An arginine stood in a loop just past an exposed strand of the target, an IclR family transcriptional regulator from Desulfoluna. The starting design, a 78-residue minibinder, laid its own first strand along that edge. All structures and changes in binding described here were computed predictions, and none was checked by measurement.

Target sequence: MIQGAQSVYRTLNILKMIIQRGESPTTLKEVSEAMEITTSTAHRLLSVLTDCGFLSFDQKHKTYIIGSDSVIYSGLSMEHYVRTSFGALAGNVARLFGYTTSLFIRDGDDCKCVGIFQGTNVIQLAACRPGERAPLGFGSPSMGMLAFLDDEKITAILDRNKERLRDVLLVDRETLMEYVALSRKLGYGYAESFLVQGGLGVSYPLKFEGKLVGAMAVDALVGREWESKREELVGYLKQNIG

Starting binder sequence: SEIYTVYLTVRISAEKFDETIREAKDIIRIFIRRAQPSKLFELTVIDEEGNVARVYVYVEGDEVVVEISGPLADYVRL

Predicted starting complex, target first:
Amino acid sequence: MIQGAQSVYRTLNILKMIIQRGESPTTLKEVSEAMEITTSTAHRLLSVLTDCGFLSFDQKHKTYIIGSDSVIYSGLSMEHYVRTSFGALAGNVARLFGYTTSLFIRDGDDCKCVGIFQGTNVIQLAACRPGERAPLGFGSPSMGMLAFLDDEKITAILDRNKERLRDVLLVDRETLMEYVALSRKLGYGYAESFLVQGGLGVSYPLKFEGKLVGAMAVDALVGREWESKREELVGYLKQNIG
Amino acid sequence: SEIYTVYLTVRISAEKFDETIREAKDIIRIFIRRAQPSKLFELTVIDEEGNVARVYVYVEGDEVVVEISGPLADYVRL
Repeated sequence: MIQGAQSVYRTLNILKMIIQRGESPTTLKEVSEAMEITTSTAHRLLSVLTDCGFLSFDQKHKTYIIGSDSVIYSGLSMEHYVRTSFGALAGNVARLFGYTTSLFIRDGDDCKCVGIFQGTNVIQLAACRPGERAPLGFGSPSMGMLAFLDDEKITAILDRNKERLRDVLLVDRETLMEYVALSRKLGYGYAESFLVQGGLGVSYPLKFEGKLVGAMAVDALVGREWESKREELVGYLKQNIG
Repeated sequence: SEIYTVYLTVRISAEKFDETIREAKDIIRIFIRRAQPSKLFELTVIDEEGNVARVYVYVEGDEVVVEISGPLADYVRL
């Protein structure tokens, strides 16, 4: 602990506690008890966090939840981390294997394309451009983010995205869940013909300190050499993503 | 209702010009047969000099619309 910064540590720990509670609102008393500080001290620290936009206060129920700046800045940080940590590697994948390679971050029930690296093959497939969002489940790029969640979470996400996915997917829910099972067995996301018949892709999960933050996706149209190229590409990704 | 775009790029070389143009036309035919209200297909055909044909295939009402533009457009018309 840095000397003379105790209130800063307390304030940040309060923010962490409230973020970790998710949708559960938090009262002043709960903060005071959890942090072992007076209600007067807790109120001041919570007021700072609220004033700075990291928390939001519900006047009616006298509770605190995550503020808009916490949501916005965490998304920007994930985007920055993925681009800077995996951008050069994605570029190398595109150059070495010839397939257009893209980077995605997970954002709730959606994913967002945060980078694209054009390959060298005669025919290139991409399911996105940078900045575009799509519902999780929409195609092979989302598999690396979706397939490794608990079945209950997968089902909930797909249910919430049901209308959006119905108009997009060429496959039904049963087929999608078969690819979830295959992806789990393989250790990376894989799907065929979700968005266009004959389109396939690898979606390799990206982690920060053990937590899933996104995926590196390679999309292709079916070809005679895909199976051997896929194995080589995945081997490269396993070696270089840690 | 949201529209999702699927992007394809076909690169032409002088060595395989006729073959690659044929492949691009086959892709356009596939897009036409598989057109759906919620999807936009965008095909970019690009040569070694950076000249392009841009092809859009989408559904409008009961019709499939094909829009083709750019310096290479005439090579990829069906």

Residues numbered above 100, including that arginine, R129, belong to the target, and the rest to the binder. Each mutation was made in the best design so far, the parent.

Trial 1 made T20N in the binder's first helix, where the threonine only grazed V122. Set against the parent, the variant was a stronger predicted binder, and it was carried forward. The asparagine stayed just as peripheral, while Y7 lost its contact with A127 and R34 its hydrogen bond to Q197. These contacts did not explain the gain.

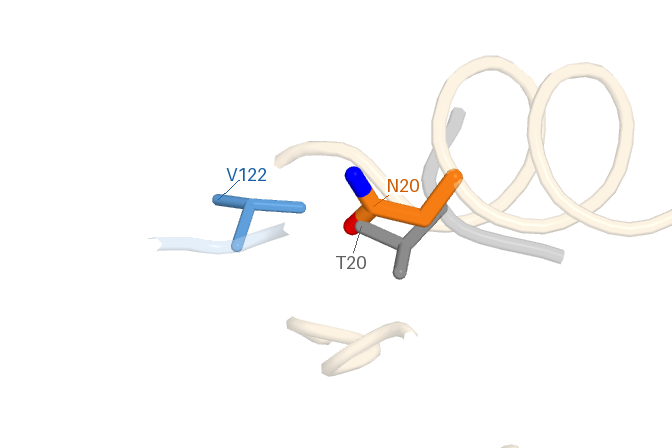
T20N beside target V122, with the old side chain gray, the new one orange and target residues blue. Only one of the repeated predictions is pictured each time, with dashes for its possible hydrogen bonds; the description keeps to bonds found in a majority of the models.

Trial 2 made T9Y in the first strand, where the threonine paired its backbone with Q124 and rested against it. With T9Y, the predicted affinity stayed about where it was, and the parent was kept. Tyrosine made the same contacts, probably because backbone pairing asked little of this side chain.

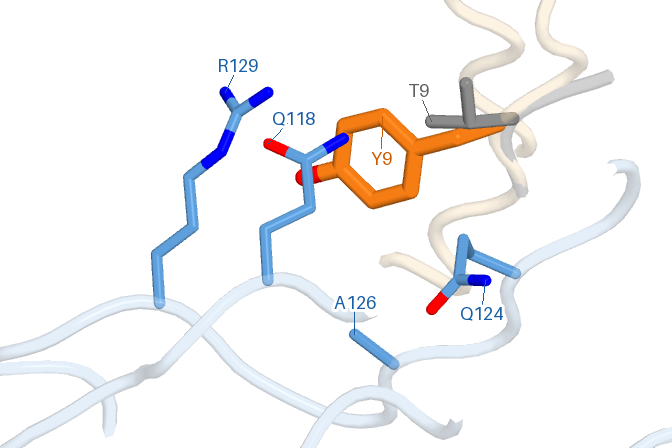
T9Y with target Q118, Q124, A126 and R129.

Trial 3 made R11P farther along that strand, where the arginine paired with the V122 backbone and hydrogen-bonded to the backbone of G119. Engineered into the parent, the mutation greatly loosened predicted binding and was dropped. The complex could not be modelled reliably. Proline lacks an amide hydrogen and restricts the backbone, so it probably disrupted the strand pairing.

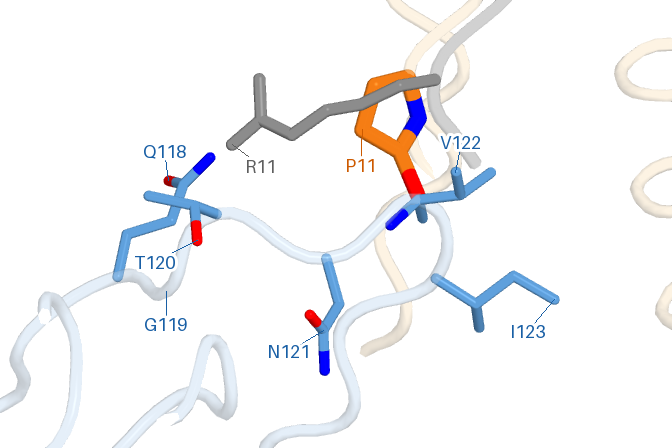
R11P with the target stretch from Q118 to I123.

Trial 4 made R34S in the first helix, where the arginine now only brushed Q197. The variant was a stronger predicted binder than the parent and replaced it. Serine settled against L170 and V196 and hydrogen-bonded to the Q197 backbone. Elsewhere V6 met L195, I30 met Q197, and R33 formed a hydrogen bond to Q197. A shorter side chain seemed to let the helix sit closer.

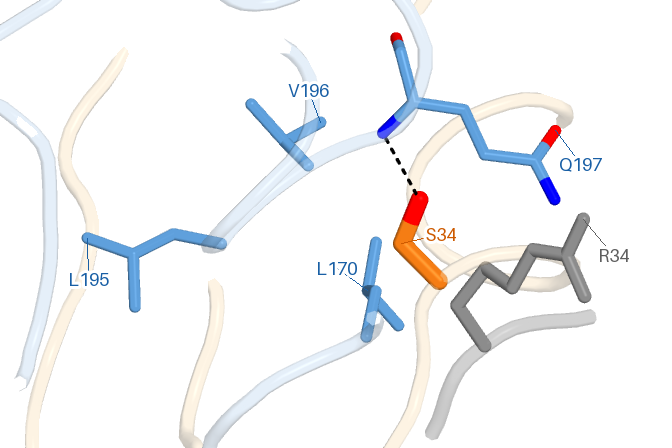
R34S among target L170, L195, V196 and Q197.

Trial 5 made I27V, shortening a helix residue that lay against I123 and L221. With I27V, the computed affinity held about level, and isoleucine was retained. Valine lost I123 and scarcely reached L221, but I30 gained contact with L221 and may have compensated.

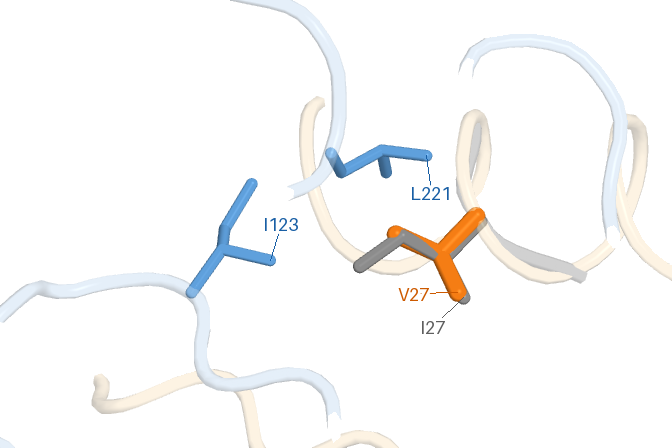
I27V with target I123 and L221.

Trial 6 made L8V in the first strand, where the leucine nestled against L125 and L221. Built into the parent, the mutation tightened predicted binding and was kept. Valine touched the same residues, so the contacts offered no explanation. Its branched shape favors strands and may have steadied the pairing edge.

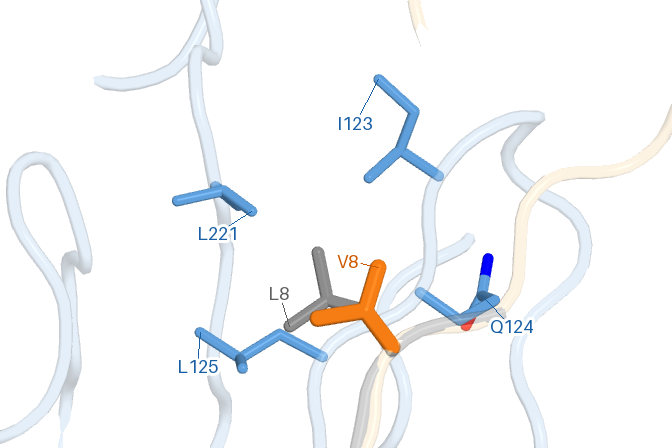
L8V with target I123, Q124, L125 and L221.

Trial 7 made K39F in the second strand, where the lysine leaned on V168 and hydrogen-bonded to the backbones of V168 and L195. Compared with the parent, the variant was a weaker predicted binder and was set aside. Phenylalanine touched both residues but could not donate hydrogen bonds, and its nonpolar contact apparently did not repay that loss.

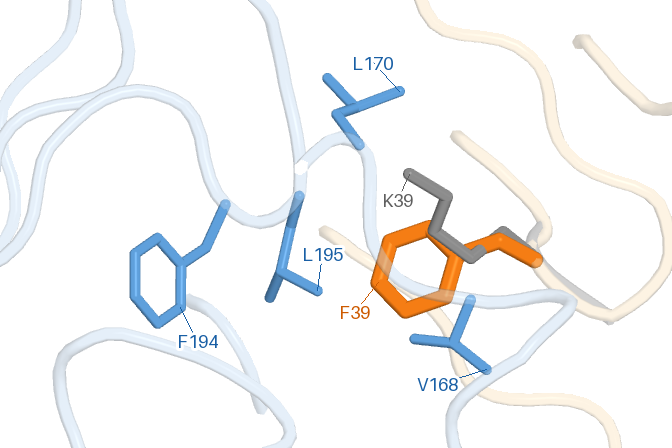
K39F among target V168, L170, F194 and L195.

Trial 8 made R11K, at the position whose backbone paired with V122. With R11K, the modelled affinity hardly moved, and arginine stayed. Lysine kept the pairing. Taken with the proline result, this suggested that the backbone mattered more here than the particular basic side chain.

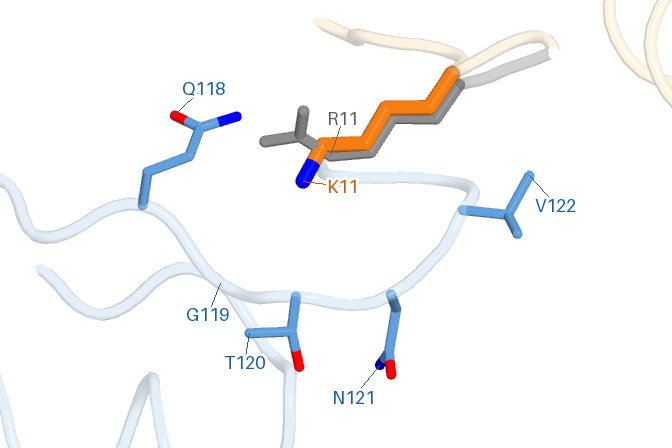
R11K with the target loop from Q118 to V122.

Trial 9 made V10L in the first strand, where the valine only skimmed V122 and I123. Introduced into the parent, the mutation preserved predicted binding and was not adopted. Leucine made fuller contact with both, but E23 lost its contact with I123, perhaps an even exchange.

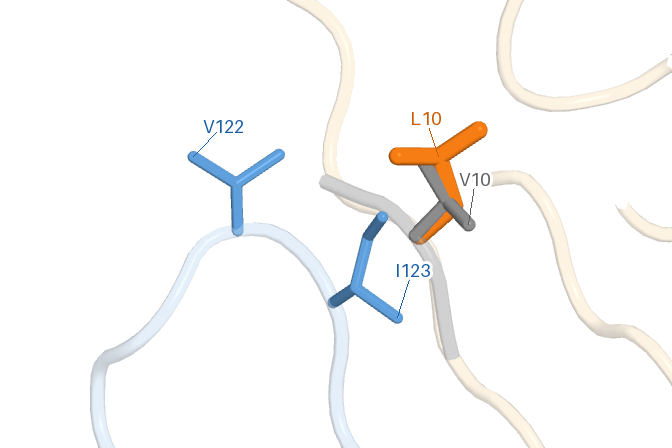
V10L beside target V122 and I123.

Trial 10 made T9S, where the threonine now contributed only backbone pairing with Q124. The variant was predicted to be about as good a binder as the parent, which remained in place. Serine maintained the pairing, so threonine's methyl group appeared dispensable.

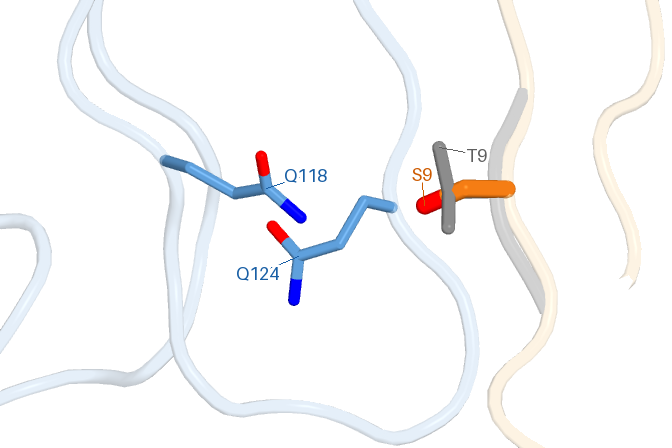
T9S with target Q118 and Q124.

Trial 11 repeated T9Y in the current parent, again replacing the threonine paired with Q124. With T9Y, the predicted affinity was essentially unchanged, and threonine was kept. Tyrosine held the pairing, lay against Q124 and hydrogen-bonded to R129, while V8 lost contact with L125. All the residues tried here shared the backbone pairing, which probably explained the tolerance.

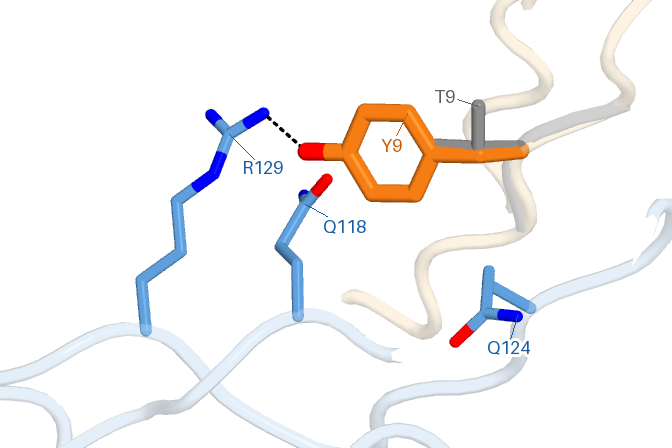
T9Y with target Q118, Q124 and R129.

Trial 12 made Y4Q early in the first strand, where the ring covered A134, P135 and V168. Engineered into the parent, the mutation left computed binding much the same and was not carried forward. Glutamine gave up P135 but still reached A134 and V168, which seemed sufficient.

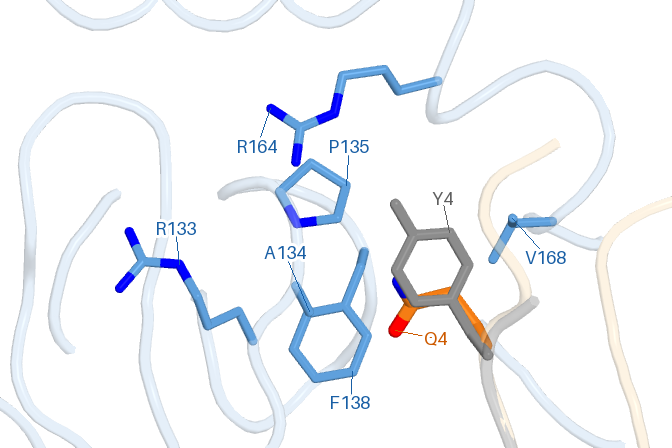
Y4Q with target residues including A134, P135 and V168.

Trial 13 made V8E, replacing the valine seated against L125 and L221. Set against the parent, the variant was a far weaker predicted binder and was discarded. Glutamate touched I123 and L125, both it and I27 were out of contact with L221, and the R33 backbone gained a hydrogen bond to Q197. The likely cost was burying a charge among nonpolar side chains, which cannot replace the water it sheds.

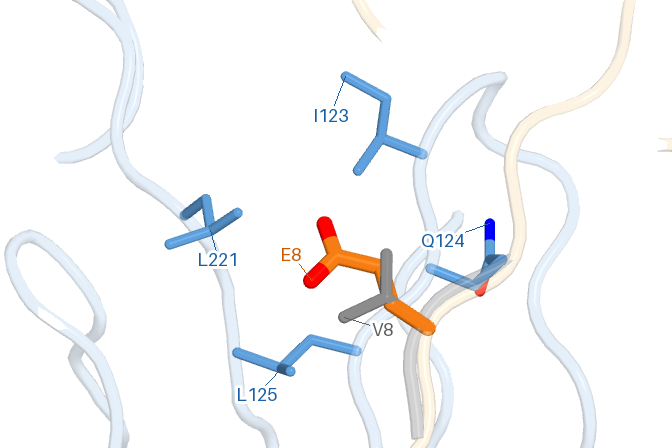
V8E with target I123, Q124, L125 and L221.

Trial 14 made S38K in a binder loop, where the serine sat against D167 and bonded to it backbone to backbone. With S38K, the expected affinity stayed about level, and serine remained. Lysine kept those contacts, lay along R166 and V168, and hydrogen-bonded to the backbones of E163 and R166. The cost of ordering a flexible side chain may have offset these additions.

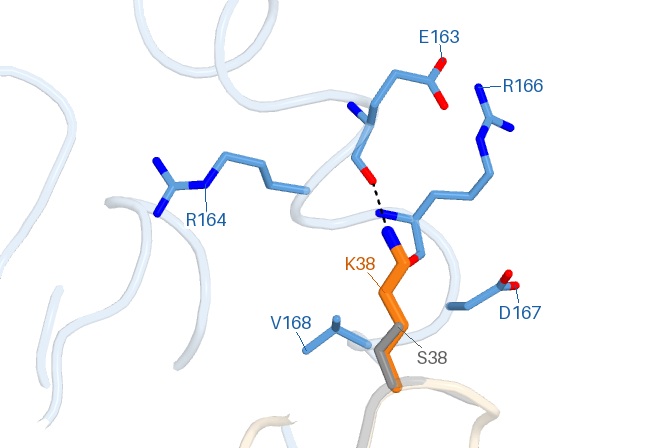
S38K with target E163, R164, R166, D167 and V168.

Trial 15 made R33K in the first helix, where the arginine hydrogen-bonded to Q197. Placed in the parent, the mutation preserved modelled binding and was not taken up. Lysine came only into marginal contact with Q197, suggesting that the hydrogen bond had contributed little.

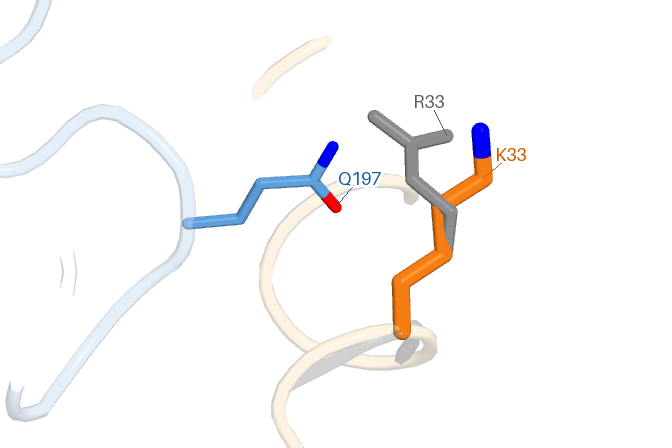
R33K beside target Q197.

Trial 16 made Q36K in the loop after that helix, where the glutamine rested on D167, V168 and L170. The variant was predicted to be an equivalent binder, so the parent stood. Lysine retained those contacts and added a hydrogen bond to the R166 backbone. The nonpolar stems of the two side chains probably served alike.

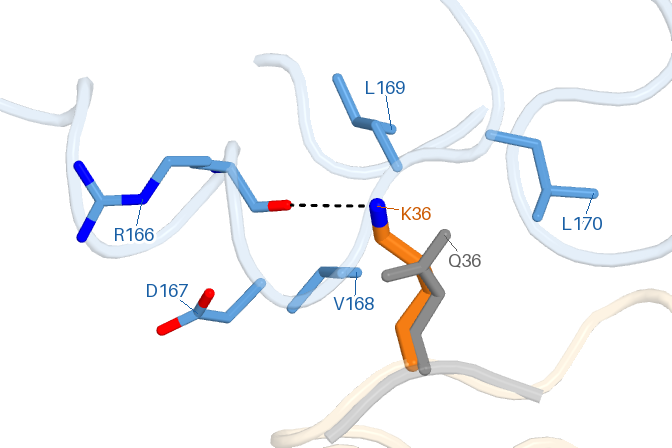
Q36K with the target stretch from R166 to L170.

Trial 17 made S34D, where the serine touched L170 and V196 and bonded to the Q197 backbone. With S34D, the predicted affinity stayed roughly where it was, and serine was retained. Aspartate kept L170 and the hydrogen bond but lost V196. Elsewhere Q36 bonded to the L169 backbone and V8 lost L125. Short length and polarity seemed to matter more here than neutrality.

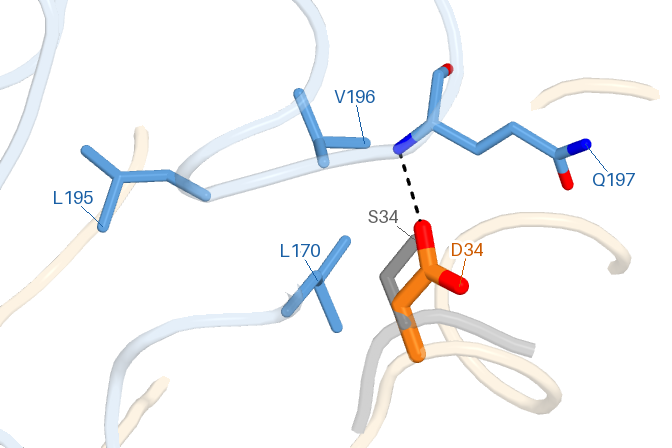
S34D among target L170, L195, V196 and Q197.

Trial 18 made E42Q in the second strand, where the glutamate formed a salt bridge with R129. Built into the parent, the mutation preserved predicted binding and was not kept. Glutamine only grazed R129. The bridge apparently added little, perhaps because water competed well for both charges.

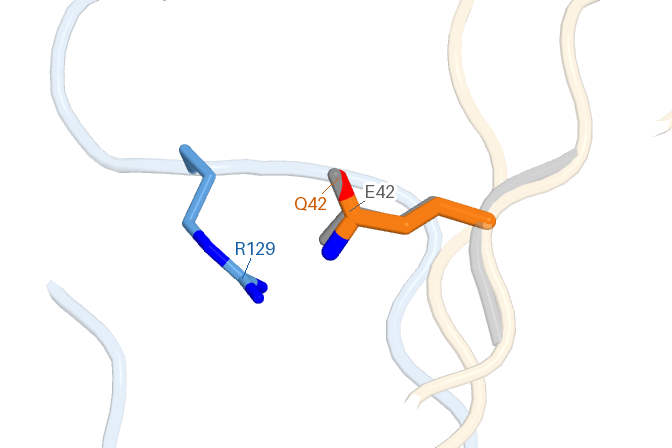
E42Q beside target R129.

The best design overall came from trial 6 and carried T20N, R34S and L8V. It was predicted to bind far better than the start, and its interface was modelled with confidence.

Final binder sequence: SEIYTVYVTVRISAEKFDENIREAKDIIRIFIRSAQPSKLFELTVIDEEGNVARVYVYVEGDEVVVEISGPLADYVRL

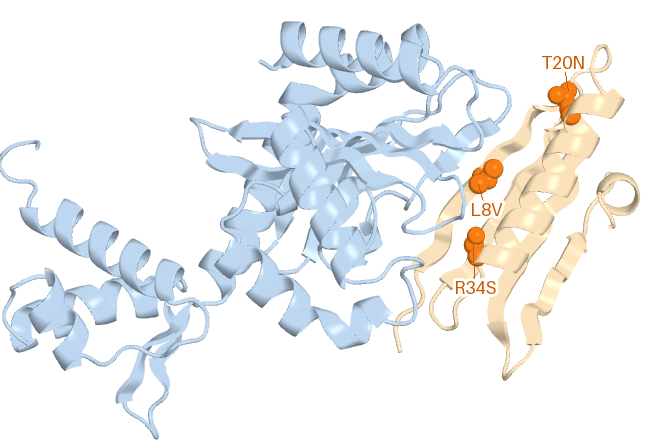
The final complex, with the target pale blue, the binder pale orange and the side chains changed by L8V, T20N and R34S as orange spheres.

The predictions favored a binder strand whose backbone at positions 7, 9 and 11 paired with target A126, Q124 and V122. Position 9 accepted threonine, serine or tyrosine, and position 11 either arginine or lysine. Position 8 called for a nonpolar side chain against L125 and L221, with valine preferred to leucine. Position 34 favored a short polar residue near L170 and Q197, and position 39 a lysine able to reach the backbones of V168 and L195. Asparagine was preferred to threonine at position 20, for reasons that remained unclear.

The predictions argued most strongly against proline at position 11 and glutamate at position 8, and also against phenylalanine at position 39 and a long arginine at position 34. Extra contacts from loop positions 36 and 38 brought no computed gain, while the Y4 ring, the R33 hydrogen bond and the E42 salt bridge could each be given up singly at little predicted cost.